A lone histidine stands out among the oily and charged side chains on one helical surface of the target, Baculoviral IAP repeat-containing protein 5.2-like from Petromyzontidae. The starting design is a 63-residue minibinder.

Target sequence: MAMGVLSLREFATGAEFYEESRRAESFAASARDGGWDPAQMAAAGFVCLEQQQPGVDVTARCFFCLLEVRGWISGDDPRQVHALRSPACAFLALRTPYAILPVEEFLRLELQRAHNYVREMERRFLHEFMDSAATVRLHMERFIR

Starting binder: MSVMYFAKKAAKIIKEEAGDGEEGKRLKEIFFERLVDFLEDEYGADDKETKKAIKYLKKELLS

Computed backbone of the complex, before any changes:
């Protein structure tokens, strides 16, 4: 069905987050009283997925390796947390700003990001499929592939 | 420099990095479509060399 089309859109729209300013914008509504710094979160590759109220735990996800981190406390260093939890992240390993990479190197980076996305979507699909009989029935009715 | 030169380099990189199996096949499909969009936007969809490069990419990535 349209699962490949949906994957392409989600992968494509995620590319805007190569820009640090776009990542920082994702934290704008959640910045107060969290004990963490939106600028440091953005600098570490994170985007904000969800924060419903000020002071509520923020869920941050690396736009590249898709690591999700919750439970942020005062004093956490986002870059250290990212490096510890996802040491193989190719974005975190970049020594050259993405904007000036040779086209060939940027293509390799994009292929790695695509691998991460496909694996994460497969992981989510399998997780939902294995959870319950009711979940299995719903997947069969709305199966997308 | 030329459209065909770029297409050959891109195909080589994609084939090296996408890997084999179903994941690799899916990535080749995704990046083929992105390359077509890029080439048509940059060089024109009616350009003769662009059409040739796209045909080359299709053969290399989707066969």
């Amino acid at each position: 069905m349209a699962m490949g089309v949906l994957s392409l859109r989600e992968f494509a729209t995620g590319a805007e987050f190569y820009e640090e300013s776009r990542r920082a914008e994702s934290f704008a509504a959640s910045a107060r009283d969290g004990g963490w710094d939106p600028a440091q979160m953005a600098a570490a590759g994170f985007v904000c997925l969800e924060q419903q109220q000020p002071g509520v735990d923020v869920t941050a996800r690396c736009f590249f390796c898709l690591l999700e981190v919750r439970g942020w406390i005062s004093g956490d260093d986002p870059r250290q947390v990212h490096a510890l939890r996802s040491p193989a992240c190719a974005f975190l390993a970049l020594r050259t700003p993405y904007a000036i990479l040779p086209v060939e190197e940027f293509l390799r980076l994009e292929l790695q990001r695509a691998h991460n996305y496909v694996r994460e979507m497969e992981r989510r699909f399998l997780h939902e499929f294995m959870d319950s009989a009711a979940t299995v029935r719903l997947h069969m009715e709305r199966f997308i592939r | 420099m030329s459209v065909m030169y770029f297409a050959k380099k891109a195909a080589k990189i994609i084939k090296e990095e996408a890997g084999d199996g179903e994941e690799g096949k899916r990535l080749k499909e995704i990046f083929f479509e992105r390359l077509v969009d890029f080439l048509e936007d940059e060089y024109g969809a009616d350009d003769k060399e662009t059409k040739k490069a796209i045909k080359y990419l299709k053969k290399e990535l989707l066969s």

Nothing is measured in a lab: the structures are predicted, and each outcome is judged from the computed interface. Every swap is made in the binder, on the best design so far, called the template.

## Design 1

Q: The starting binder has no reliable pose, so its contacts are unknown. What do A10→S in helix 1 and E23→F and L27→D in helix 2 do together?

A: The design underperforms in silico. Its placement is still uncertain, and no single swap can be blamed.

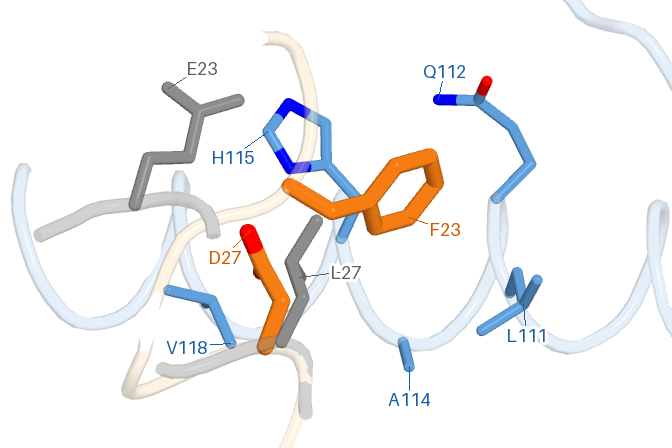
E23→F and L27→D near target L111, H115 and V118, with the old binder laid onto the new pose (old side chains gray, new ones orange, target residues blue). Here and below, any dashes link polar atoms that lie close in one sampled model; the discussion ignores those that don't recur across predictions.

## Design 2

Q: How does L27→F, an aromatic ring in place of leucine, fare alone?

A: It scores below the template. Neither version docks convincingly, so contacts cannot explain why.

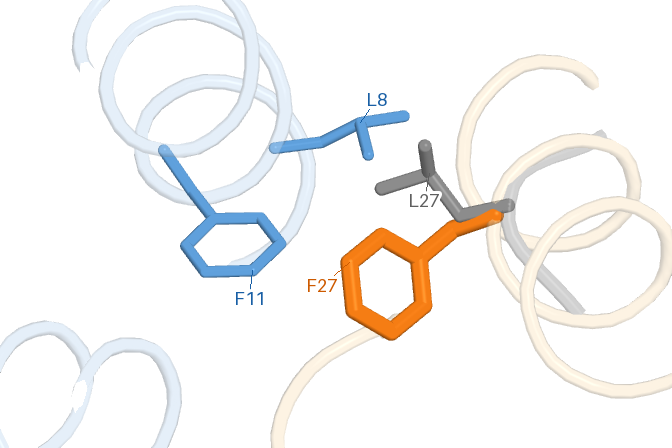
L27→F near target L8 and F11, with the old binder laid onto the new pose.

## Design 3

Q: What follows from F31→K in helix 2?

A: The calculation disfavors it, and the pose stays unresolved. Lysine may be a poor substitute for a nonpolar ring here.

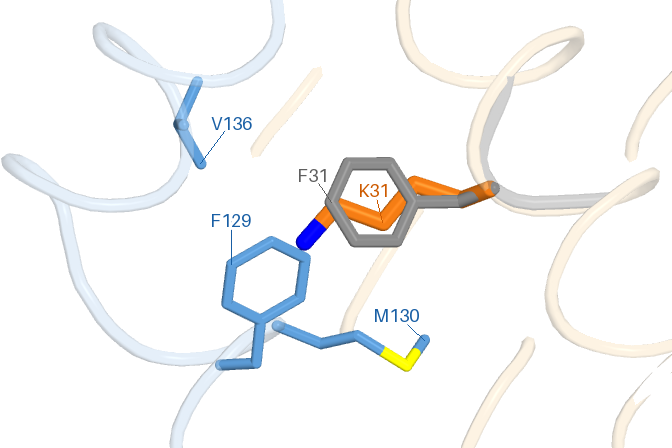
F31→K near target F129, M130 and V136, with the old binder laid onto the new pose.

## Design 4

Q: What about R34→I, which removes a charge from helix 2?

A: This is a predicted loss, with no dependable pose to explain it.

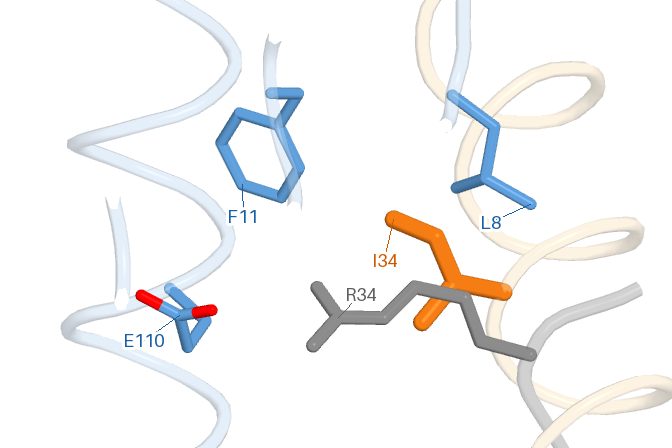
R34→I near target L8, F11 and E110.

## Design 5

Q: What happens with R26→F, also in helix 2?

A: The design scores far above the template and replaces it. The binder now has a defined pose, with F26 against the target's V118. A nonpolar ring probably suits that valine better than a flexible, charged arginine does.

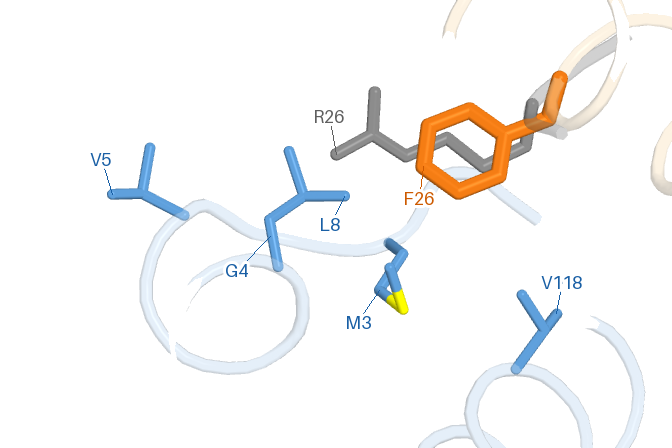
R26→F near target L8 and V118.

## Design 6

Q: I14, in helix 1, rests on the target's L111. Does I14→L matter?

A: Yes, it is computed to be unfavorable. L14 still meets L111, and binder L27 joins it, but binder E16, E17 and E23 lose contacts with target R108, L111 and H115, respectively. Binder R34 also nears the target's like-charged R113. The altered branching seems to shift the whole fit.

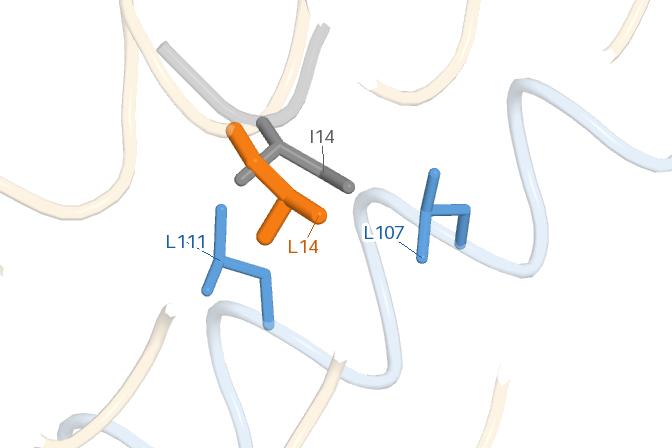
I14→L near target L107 and L111.

## Design 7

Q: F26 lies against the target's V118. What does F26→S do?

A: It brings a large predicted loss, and the pose becomes uncertain again. Serine is probably too small and polar to cover the valine.

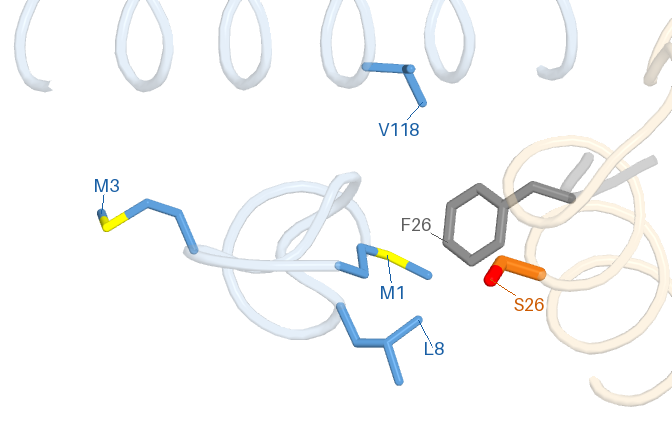
F26→S near target L8 and V118.

## Design 8

Q: In helix 1, K9 forms a salt bridge with the target's E104, and E16 and E17 with its R108. E17 also touches target L111 and makes a backbone hydrogen bond to H115. How do K9→Y, E16→Y and E17→D fare?

A: They score far below the template, leaving no trustworthy pose. Removing two charges and shortening a third side chain plausibly breaks the pairing, though the effects cannot be separated.

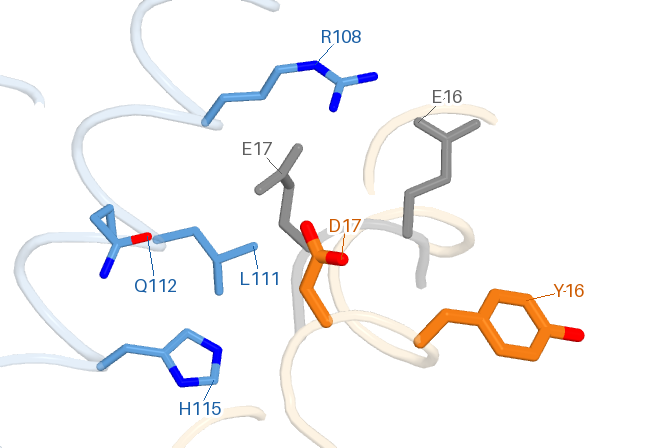
E16→Y and E17→D near target R108, L111 and H115.

## Design 9

Q: With K9 paired to the target's E104 and F26 on its V118, what comes of K9→T and F26→W?

A: The calculation strongly disfavors them. T9 touches E104 without a salt bridge, while W26 spreads across target G4, S7, L8 and V118. Binder I14, E17 and A18 lose contacts with target L111, R108 and H115, respectively. The lost charge, the bulkier ring or both may be responsible.

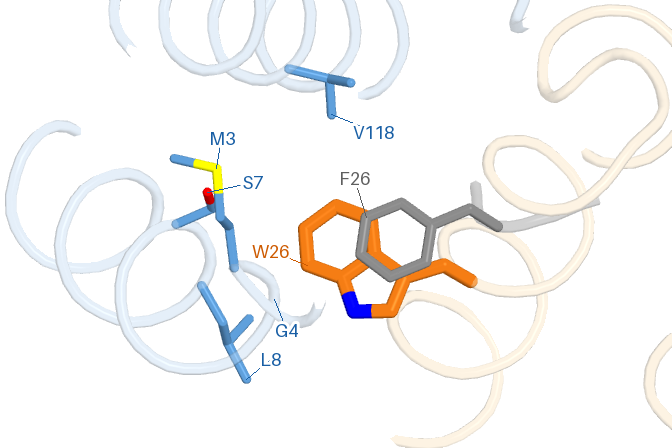
F26→W near target G4, S7, L8 and V118.

## Design 10

Q: In helix 2, E23 hydrogen-bonds to the target's H115, touches V118 and pairs with R119, but sits near the like-charged E122. E29 has no lasting target contact. What do E23→V and E29→K change?

A: The design scores about level with the template, which stays. V23 keeps only V118, K29 finds no partner, and binder L27 leaves target A114. Relief from repulsion may offset the lost polar bonds.

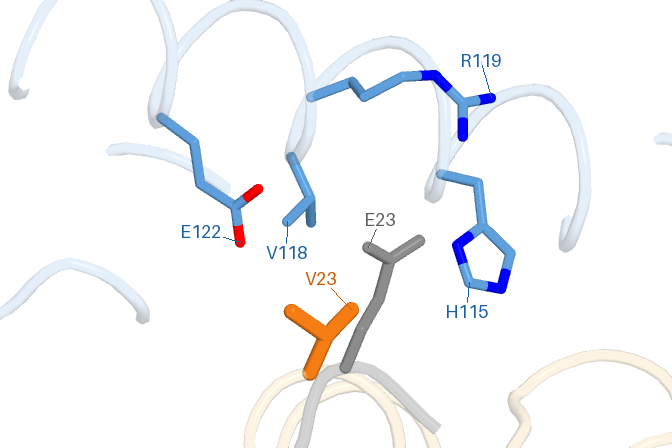
E23→V near target H115, V118, R119 and E122.

## Design 11

Q: E17 engages the target's R108, L111 and H115, and F26 its V118. What is the effect of E17→V with F26→R?

A: The design underperforms by a wide margin in silico and cannot be placed reliably. Restoring the arginine of the unsettled starting binder could be enough to explain this, so little is learned about V17.

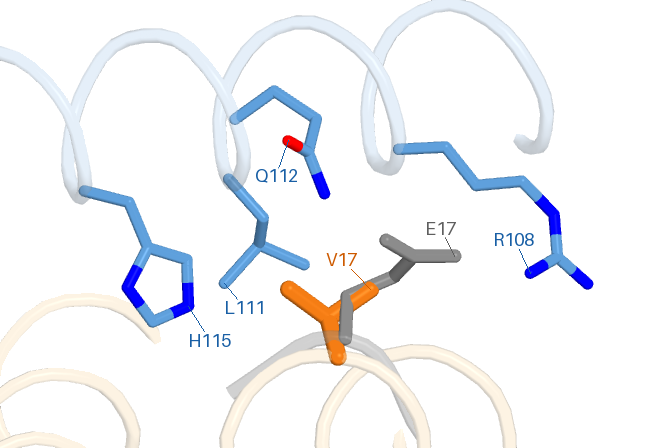
E17→V near target R108, L111 and H115, with the variant laid onto the earlier design's pose.

## Design 12

Q: A10, in helix 1, only grazes the target's L107, while D37 and F38, in helix 2, have no persistent target contacts. How do A10→L, D37→G and F38→Y fare?

A: They outperform the template in silico, and all are carried forward. L10 nestles against target E104 and L107, Y38 reaches V103, and G37 stays out of contact. Fuller coverage of this largely nonpolar patch is a likely reason, though no swap earns the credit alone.

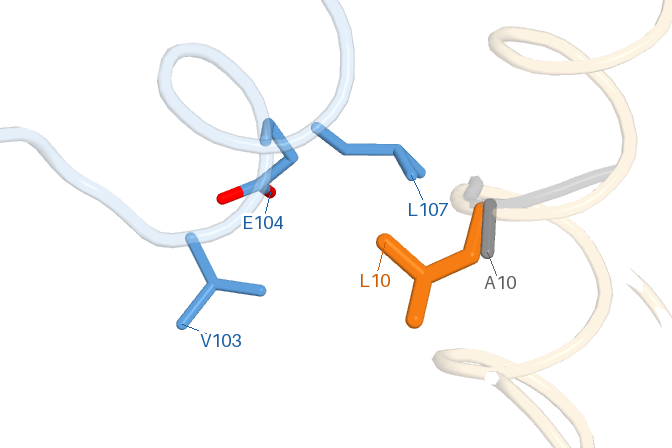
A10→L near target V103, E104 and L107.

## Design 13

Q: I14 now touches the target's L107 and L111. What does I14→V do?

A: The calculation is essentially indifferent, and the template stays. V14 keeps both contacts, and binder L35 gains one with L107. Valine branches next to the backbone, as isoleucine does, which may explain why it is tolerated where leucine, on an earlier template, is not.

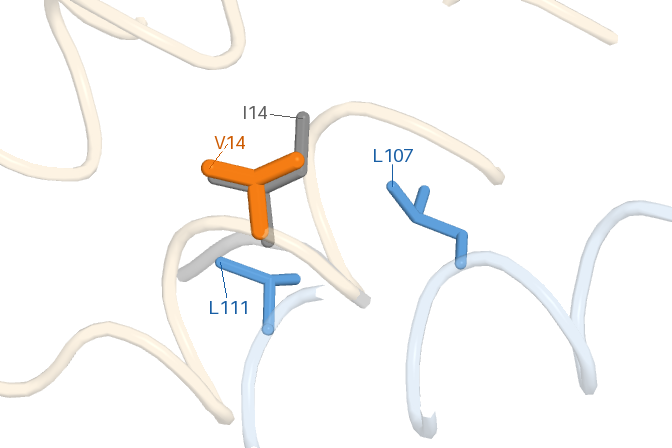
I14→V near target L107 and L111.

## Design 14

Q: F6, in helix 1, leans on the target's V103, and A18, in the loop, makes a backbone hydrogen bond to its H115. What follows from F6→K and A18→L?

A: The result is a predicted gain and becomes the template. K6 keeps V103 and adds a salt bridge to target E104, while L18 rests on target L111. Binder E17 now hydrogen-bonds to H115, and binder E23 and L27 reach target L8, although E16 and E17 give up their salt bridges to R108. The new charge pair and extra packing together seem to outweigh that cost.

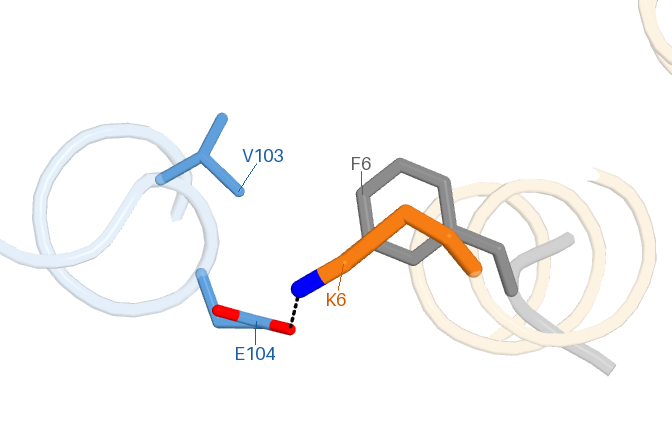
F6→K near target V103 and E104.

## Design 15

Q: E16 just brushes the target's R108, and Y38 sits on its V103. What about E16→S with Y38→T?

A: The pair is computed to be unfavorable. S16 has no regular partner, and T38 still touches V103, but binder K6 loses its salt bridge to target E104 and binder I30 leaves target A12. A smaller residue at 38 may support the pose less well, though either swap could matter.

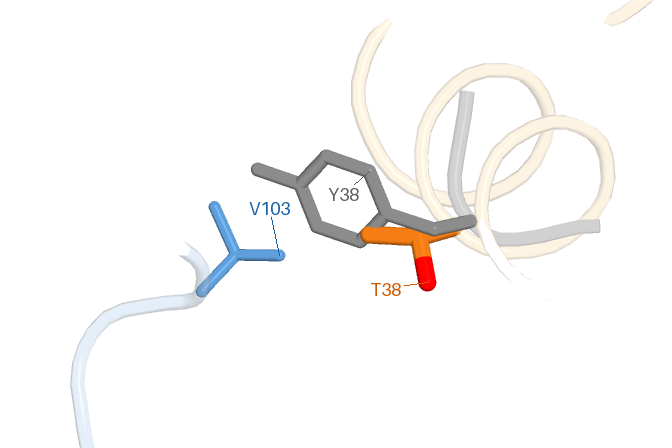
Y38→T near target V103.

## Design 16

Q: L10 covers the target's V103, E104 and L107, E16 skims its R108, and F26 now lies on its L8. What do L10→E, E16→L and F26→M do?

A: The design scores far below the template. M26 retains L8, and L16 has no steady partner. E10 keeps L107 and pairs with R108, but crowds the like-charged E104. Binder K9 and I13 lose E104, and K9 approaches the positive R108, while binder E17 gains a backbone hydrogen bond to H115. Disrupted charge pairing is a plausible cause, although the swaps are not tested separately.

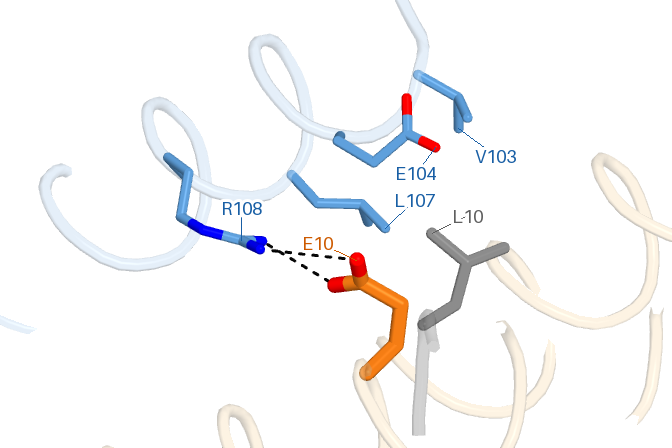
L10→E near target V103, E104, L107 and R108.

## The final template

Design 14 is the best overall, carrying F6→K, A10→L, A18→L, R26→F, D37→G and F38→Y. It scores far above the start, and its interface is predicted with confidence.

Final binder: MSVMYKAKKLAKIIKEELGDGEEGKFLKEIFFERLVGYLEDEYGADDKETKKAIKYLKKELLS

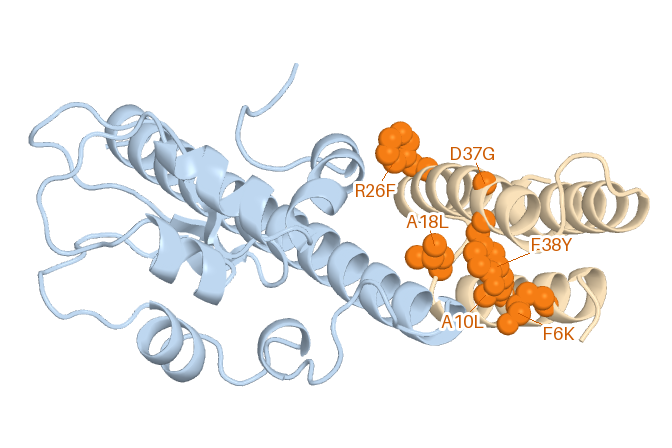
The final complex, with the target pale blue, the binder pale orange and side chains that differ from the start as orange spheres.

## What the target wants

The predictions favor broad nonpolar coverage. Binder L10, I13, I14, L18 and Y38 cover the target's V103, L107 and L111, with isoleucine or valine suiting position 14. Binder F26, L27, I30 and F31 cover the target's L8, F11, A12 and A114. Phenylalanine at 26 has the clearest support from single swaps.

Around this core, the modelled interface pairs binder lysines at 6 and 9 with target E104, binder R34 with target E110, and binder E17 with target H115. Position 23 appears more forgiving.

The calculations argue against serine or arginine at 26 and leucine at 14 and, on the poorly placed starting binder, against L27→F, F31→K and R34→I. They also suggest caution with an acid at 10, removing the charge at 9, shrinking 38, or tryptophan or methionine at 26, although these appear only alongside other swaps.